Nanobody variants against the anaerobic ribonucleoside-triphosphate reductase activating protein

The target is the anaerobic ribonucleoside-triphosphate reductase activating protein from Pseudomonadota.

Target sequence: MKDVFIPIEPEVKDKPAEELLVGGVTRMTTIDFPDCLSAVVFIKGCPWKCVYCQNEDLQSREMNEGDGYVSWEYIDHFLDRRKGLIDGVVFSGGEPCVDPALPDAIKRVKEKGYKIGLHTGGMYPRRLRAILPYLDWVGLDIKAPLSDEAAYEKVVRRKGAAAKVRSSLEMLLEAGVSIETRTTVHPEYHTEEQILQLARELSDAGIETYALQIYRQPRGLPEEHLLERVGSDYPHEETLKTLESLFKKFIYRRS

Starting nanobody, numbered sequentially along the chain: EVQLVESGGGVVQPGGSLRLSCAASGFINEFYLRYWYRQAAGIERELIASIFNDDTTKYVDSVKGRFTISRDNSENTMYLQMNSLRAEDTGLYYCTAEEEFTSSSGLVKLRRYWGQGTLVTVSS

Backbone model:
Amino acid sequence: MKDVFIPIEPEVKDKPAEELLVGGVTRMTTIDFPDCLSAVVFIKGCPWKCVYCQNEDLQSREMNEGDGYVSWEYIDHFLDRRKGLIDGVVFSGGEPCVDPALPDAIKRVKEKGYKIGLHTGGMYPRRLRAILPYLDWVGLDIKAPLSDEAAYEKVVRRKGAAAKVRSSLEMLLEAGVSIETRTTVHPEYHTEEQILQLARELSDAGIETYALQIYRQPRGLPEEHLLERVGSDYPHEETLKTLESLFKKFIYRRS
Amino acid sequence: EVQLVESGGGVVQPGGSLRLSCAASGFINEFYLRYWYRQAAGIERELIASIFNDDTTKYVDSVKGRFTISRDNSENTMYLQMNSLRAEDTGLYYCTAEEEFTSSSGLVKLRRYWGQGTLVTVSS
């Protein structure tokens, strides 16, 4: 049975930016869009149930106005007042491409003169294509080796995910958009051999920038939702050295 | 207990004027009276006027030039001055407030509160 909080994906009609479902914003950051002072808009909804999701509170499309949200009117006004203070806006959250209002929201933010960043798992290649002309930078999550549907399903708990991500990756590479691929890893879900496999797949596809991120327990979740903390022996230094050799830019984030 | 109470609705002839008020009480955290919405019969609520902390105002085209949003911070009250009223302005008018807070991770979030509405009827 389909998960009740993940919408069945019917034929999608674009919606106005006023209907964007935003669960929160970061007003200024230096780390979510390389070389760009930016704000981040965290969109509600994600079709995946990743075993180590850092944003579980953003997975649902349900909106309760008495429980933390952000209106488009707030965002629109905030961005008018921040011209000259920040340079970009990143759309992140659960999965931004789930929201049919995203294309109009991106267009309006671009028209204000902001650079546009996107954090995405890549599960909606057709929706990604629709916004691609507006994107200045993409952070693409790679959850497992792209050739291994079973490994991908184990992490995201959804069949057919790797094929969608491969399609999105090919599209981004063909367009020549600035891209950082990244993987959050945990020893229960990623052997070092699997990490090297996915990294070689990305390198062979022409990816220049890769980030390896060590799982960190998210704040505010019950203990039963948490995976064990990752020890200092994972990954081994020789794996990190191999990763560094595969990419023009390798980023290692342990905490 | 957070409360938003609208008043000033009533029956008025086309071309007439009304002034709506929205009084806020019971907030513990910083909050902002921000929006007026209206709802005609059989139609979803429509945002018609906005006022922000810096006194910037915005209006939907159908009311621009006829309606003026304002507030009195000393009274925790927001107003909507409605002039040159038309039959299509008939509906239930709601005010809103947004309570702003920051999560432990630094995420800015809002909590929206609604009044119960005040009825405006424009008829001959």
């Amino acid at each position: 049975m389909k998960d009740v909080f993940i919408p069945i994906e019917p034929e999608v009609k674009d919606k106005p930016a006023e209907e964007l479902l935003v669960g929160g914003v970061t007003r200024m950051t230096t780390i979510d869009f390389p070389d760009c002072l930016s704000a981040v808009v965290f969109i509600k909804g994600c079709p995946w149930k990743c075993v180590y999701c850092q944003n579980e509170d953003l997975q649902s499309r349900e909106m309760n106005e008495g429980d933390g949200y952000v209106s488009w009117e707030y965002i629109d006004h905030f961005l008018d007042r921040r011209k000259g203070l920040i340079d970009g806006v990143v759309f992140s959250g659960g999965e931004p491409c789930v929201d049919p209002a995203l294309p109009d929201a991106i267009k309006r933010v671009k028209e204000k003169g902001y650079k546009i960043g996107l954090h995405t798992g890549g599960m909606y290649p057709r929706r990604l294509r629709a916004i691609l002309p507006y994107l200045d930078w993409v952070g693409l999550d790679i959850k497992a080796p792209l050739s291994d549907e079973a490994a991908y399903e184990k992490v995201v708990r959804r069949k057919g995910a790797a094929a969608k991500v491969r399609s999105s990756l090919e599209m981004l590479l063909e367009a020549g958009v600035s891209i950082e691929t990244r993987t959050t890893v945990h020893p229960e879900y990623h052997t070092e051999e699997q990490i090297l496999q996915l990294a070689r797949e990305l390198s062979d596809a022409g990816i220049e920038t890769y980030a390896l991120q060590i799982y960190r327990q998210p704040r505010g979740l019950p203990e039963e939702h948490l995976l064990e903390r990752v020890g200092s022996d994972y990954p081994h230094e020789e794996t990190l050295k191999t990763l560094e050799s595969l990419f023009k830019k390798f980023i290692y984030r342990r905490s | 207990e957070v409360q938003l109470v609208e008043s000033g609705g009533g029956v008025v002839q086309p071309g007439g004027s009304l002034r709506l008020s929205c009084a806020a009480s019971g907030f513990i955290n910083e909050f902002y009276l921000r929006y007026w919405y209206r709802q005609a019969a059989g139609i979803e609520r429509e945002l018609i006027a906005s006022i922000f902390n810096d006194d910037t105002t915005k209006y939907v085209d159908s009311v621009k030039g006829r309606f003026t949003i304002s507030r009195d911070n000393s009274e925790n009250t927001m107003y909507l001055q409605m002039n040159s009223l038309r039959a299509e302005d008939t509906g239930l008018y709601y005010c809103t407030a947004e309570e702003e807070f920051t999560s432990s991770s630094g995420l800015v979030k809002l909590r929206r509160y609604w009044g119960q509405g005040t009825l405006v009827t424009v008829s001959s």

All structures here are computer models, and the effects on binding are predicted from them rather than measured.

V108Y and L110P in the binder likely give a far poorer binder than the starting design, which remains the parent. In the parent, these CDR3 residues form backbone-to-backbone hydrogen bonds with target Val25 and Tyr69, respectively. The variant cannot be placed reliably on the target. Proline lacks a backbone NH and may disrupt that pairing, though the bulkier tyrosine could also be responsible.

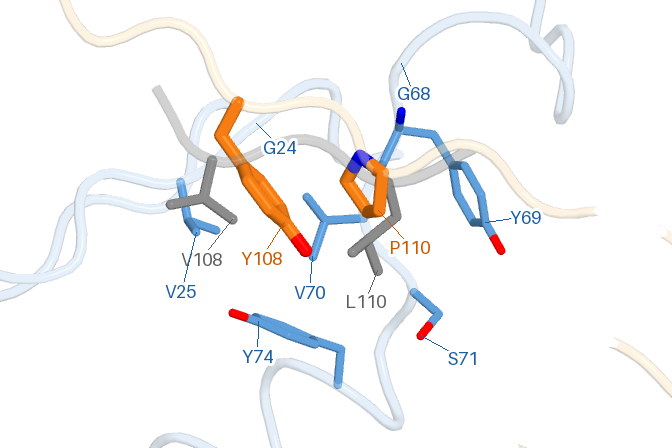
V108Y and L110P are laid onto the parent's pose near target Val25, Tyr69 and Tyr74, with old side chains gray, new ones orange and target residues blue. Dashes in these pictures mark polar contacts in a single prediction; the text follows the consensus of the predictions, so the two can differ.

I'd expect E100R to lose heavily against the parent in binding the target. Binder Glu100, in CDR3, makes a salt bridge with target Arg27 and a hydrogen bond to target Tyr74. With arginine there, no dependable binding arrangement emerges, plausibly because one positive charge would face another.

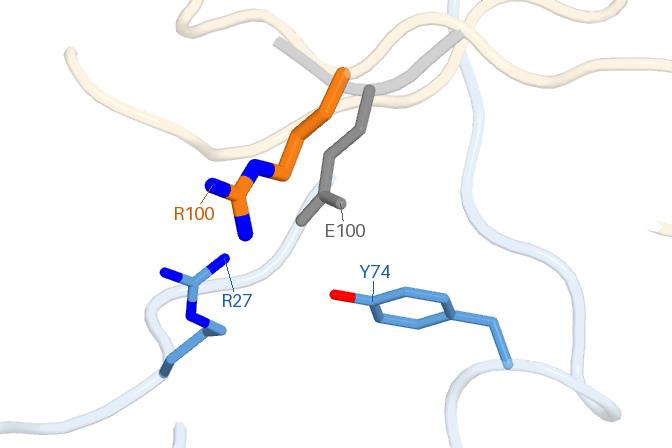
E100R is shown beside target Arg27 and Tyr74.

D54L is predicted to weaken binding greatly. In CDR2, binder Asp54 hydrogen-bonds to His77 and pairs with Arg81 on a target helix. Leucine can do neither and finds no lasting contact. Other contacts rearrange, with binder Tyr35 and Leu47 leaving target Glu73, which suggests that the aspartate helps position the binder.

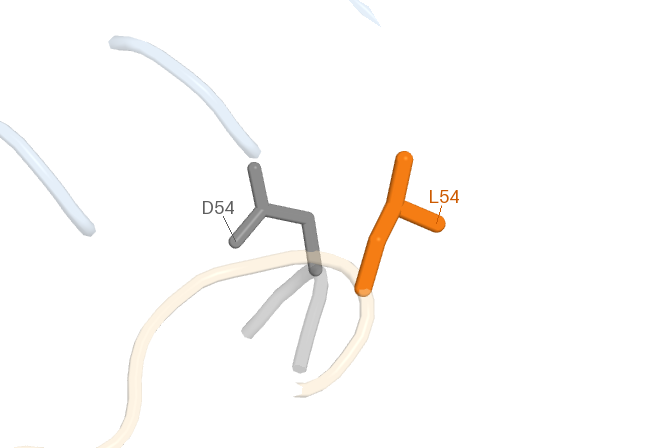
D54L is shown with the parent laid onto the variant's pose.

According to the structural model, I28T with T56V increases binding, and this variant becomes the parent. Binder position 28, in CDR1, has no stable contact before or after. In CDR2, Val56 rests against target His77 as threonine did, and a methyl in place of a hydroxyl may suit that ring better. Binder Lys109 also gains a hydrogen bond to the backbone of target Gly23. Neither replacement can be credited alone.

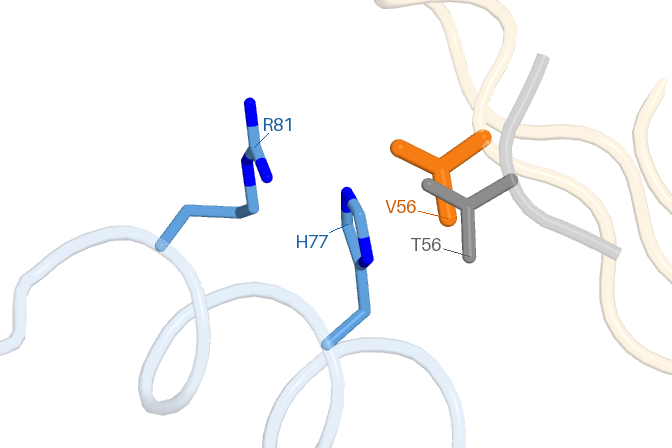
T56V is shown with target His77 and Arg81.

With S104L, the binder is likely on par with the parent, so the replacement is not kept. Ser104, in CDR3, only grazes target Arg219 and Gly220, whereas leucine lies against Gly220. This extra contact apparently adds little.

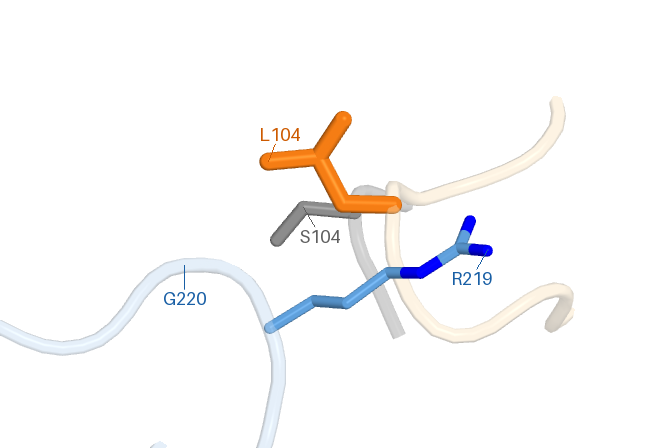
S104L is shown near target Arg219 and Gly220.

I'd call F52L with K58T a predicted loser for binding. In CDR2, Phe52 spans target Glu73 and His77, but the smaller leucine reaches only Glu73. Binder Lys58 forms salt bridges with target Asp76 and Asp80, which short, neutral threonine gives up. Either loss along this helix could explain the result.

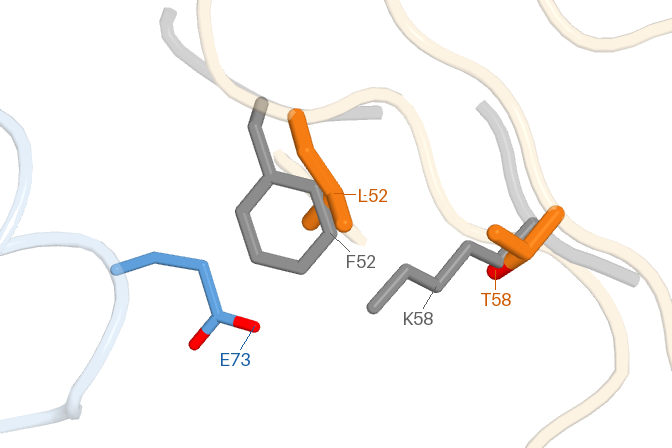
F52L and K58T are shown with target Glu73, the parent laid onto the variant's pose.

L33I strengthens predicted binding and is carried forward. Leu33, in CDR1, has no consistent contact, while isoleucine settles against target Glu73 and Tyr74. Neighbouring binder Tyr32 now meets target Tyr74 and His77, hydrogen-bonding to the latter. Branching nearer the backbone may seat the loop better on the helix. The gain comes despite lost contacts, including binder Arg34 with target Tyr74 and binder Lys58 with target Asp80.

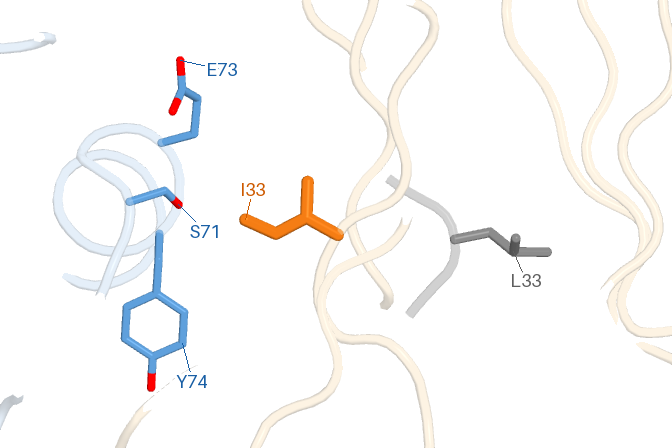
L33I is shown with target Ser71, Glu73 and Tyr74, the earlier binder laid onto the variant's pose.

In the model, I33R with D54N decreases binding. Binder Arg33 merely brushes target Glu73, giving up the isoleucine's fit against Glu73 and Tyr74. Uncharged binder Asn54 stays near target His77 and Arg81 but loses the aspartate's hydrogen bond and salt bridge. Both changes plausibly contribute, and the second agrees with D54L in favoring a carboxylate here.

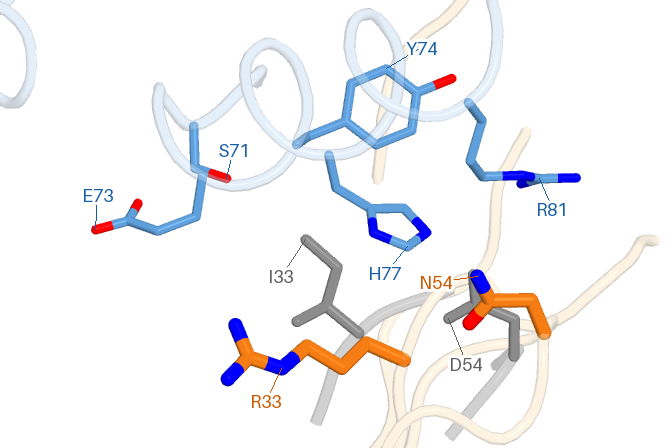
I33R and D54N are shown with target Glu73, Tyr74, His77 and Arg81.

F101Y and R112V together likely make a much poorer binder than the parent. In CDR3, Tyr101 keeps the phenylalanine's contact with target Gly68 and adds a hydrogen bond to its backbone. Binder Val112, however, loses the arginine's hydrogen bond and packing with target Tyr69, and binder Tyr32 leaves the target helix. The contacts point to position 112, though the variant does not isolate it.

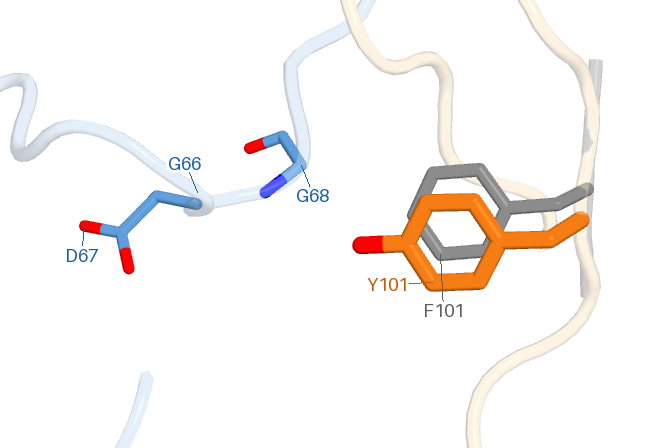
F101Y is shown beside target Gly66, Asp67 and Gly68.

I'd predict a large loss of binding for V56T with R112D. Binder Thr56 touches target His77, as valine does. Binder Asp112 still lies against target Tyr69 but lacks the arginine's hydrogen bond, and binder Tyr32 again disengages. Since earlier designs accommodate Thr56, the charge reversal is the stronger suspect, but both may contribute.

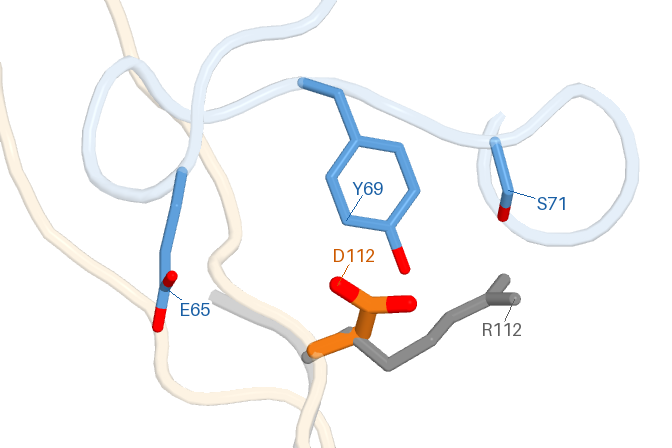
R112D is shown with target Glu65, Tyr69 and Ser71.

I33R with V56S is expected to weaken binding. Here binder Arg33 forms a salt bridge with target Glu73 in place of the isoleucine's packing, while the small binder Ser56 hardly reaches target His77, which valine contacts. Salt bridges from binder Lys58 to target Asp76 and binder Lys109 to target Asp57 also disappear. The new charge pair apparently cannot repay these losses.

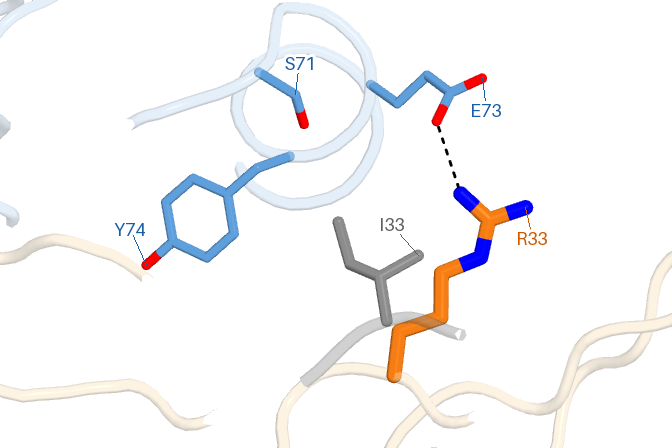
I33R is shown with target Ser71, Glu73 and Tyr74.

According to the model, R111A decreases binding. Arg111, in CDR3, has no persistent target contact in the parent, and alanine only skims target Tyr69, so the local contacts do not explain the result. Binder Ile33 loses its hold on target Glu73 and Tyr74, suggesting an indirect effect.

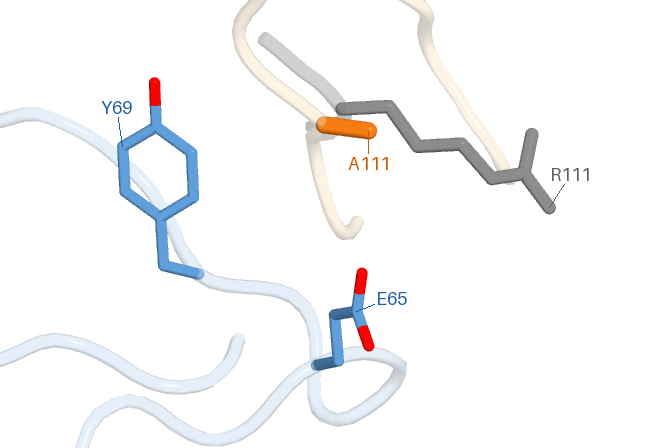
R111A is shown near target Glu65 and Tyr69.

E100A and T102I likely leave the binder level with the parent, and are not kept. Binder Ala100 gives up the glutamate's bonds to target Arg27 and Tyr74, while position 102, also in CDR3, makes no regular contact either way. Binder Val108 gains contact with target Tyr74 and may compensate. Compared with E100R, this suggests that adding a positive charge here costs far more than losing the salt bridge.

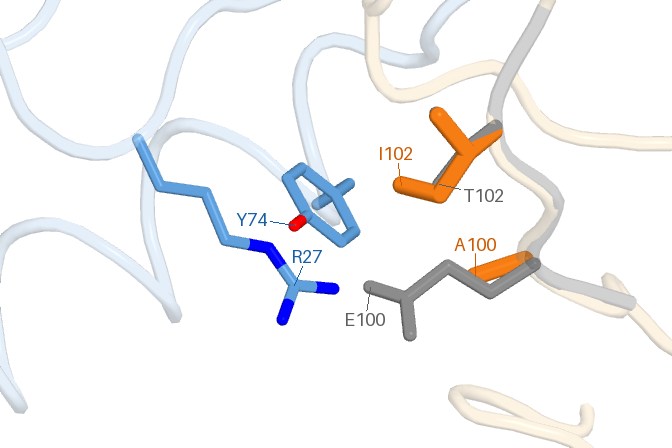
E100A and T102I are shown with target Arg27 and Tyr74.

I'd call F31I with R112K a predicted winner for binding, and both replacements are kept. Position 31, in CDR1, does not engage the target with either side chain. Binder Lys112 stays against target Tyr69 without the arginine's hydrogen bond, so the contacts do not account for the gain. Unlike valine and aspartate, lysine preserves the positive charge, which may matter more than that bond, but the improvement could come from either replacement.

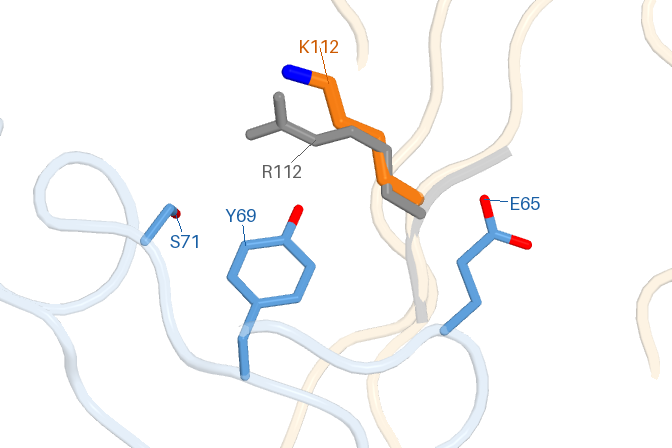
R112K is shown with target Glu65, Tyr69 and Ser71.

N53D with S103D sharply weakens predicted binding. In CDR2, Asn53 hydrogen-bonds to target Arg81, and aspartate loses that contact despite its complementary charge. In CDR3, Ser103 has no settled contact, whereas Asp103 brings a negative charge close to target Asp57. Binder Tyr32 also loses its helix contacts. Repulsion, the lost bonds or both may be responsible, and the parent stands.

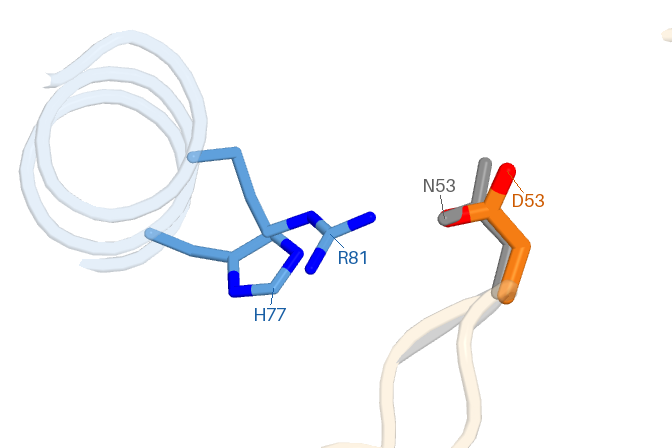
N53D is shown with target His77 and Arg81.

The best design overall carries I28T, F31I, L33I, T56V and R112K. It is predicted to bind far better than the start, and its interface is modelled with confidence.

Its sequence: EVQLVESGGGVVQPGGSLRLSCAASGFTNEIYIRYWYRQAAGIERELIASIFNDDVTKYVDSVKGRFTISRDNSENTMYLQMNSLRAEDTGLYYCTAEEEFTSSSGLVKLRKYWGQGTLVTVSS

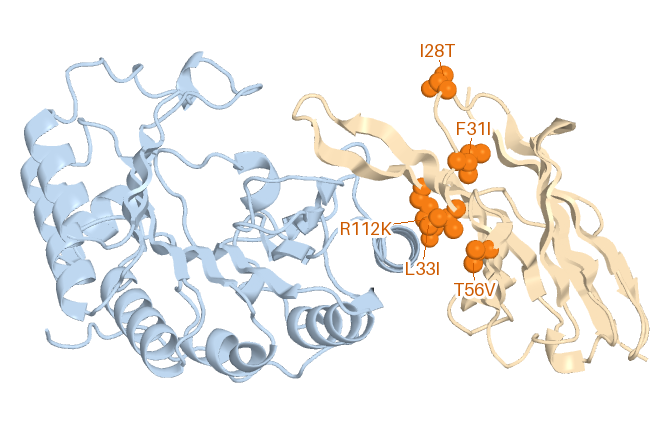
The whole final complex is shown with the target pale blue, the binder pale orange and side chains that differ from the start as orange spheres.

The predictions favor a binder that covers the target helix from Glu73 to Arg81. On the binder, that means branched, nonpolar Ile33, aromatic Tyr32 and Phe52, and probably valine at 56. Neutral Asn53 and acidic Asp54 face target Arg81, and basic Lys58 faces target Asp76. The evidence is cleanest for positions 33 and 54, each of which is changed alone in a variant.

In CDR3, the predictions favor keeping the backbone pairing of Val108 and Leu110 with target Val25 and Tyr69, arginine at 111, and a long, positive side chain at 112 against target Tyr69. Binder position 104 tolerates leucine, and the salt bridge at 100 appears dispensable. The models disfavor arginine at binder position 100 and leucine at 54. Less certainly, because they come only in paired replacements, they also argue against arginine at 33, proline at 110, and new acids at 53, 103 or 112.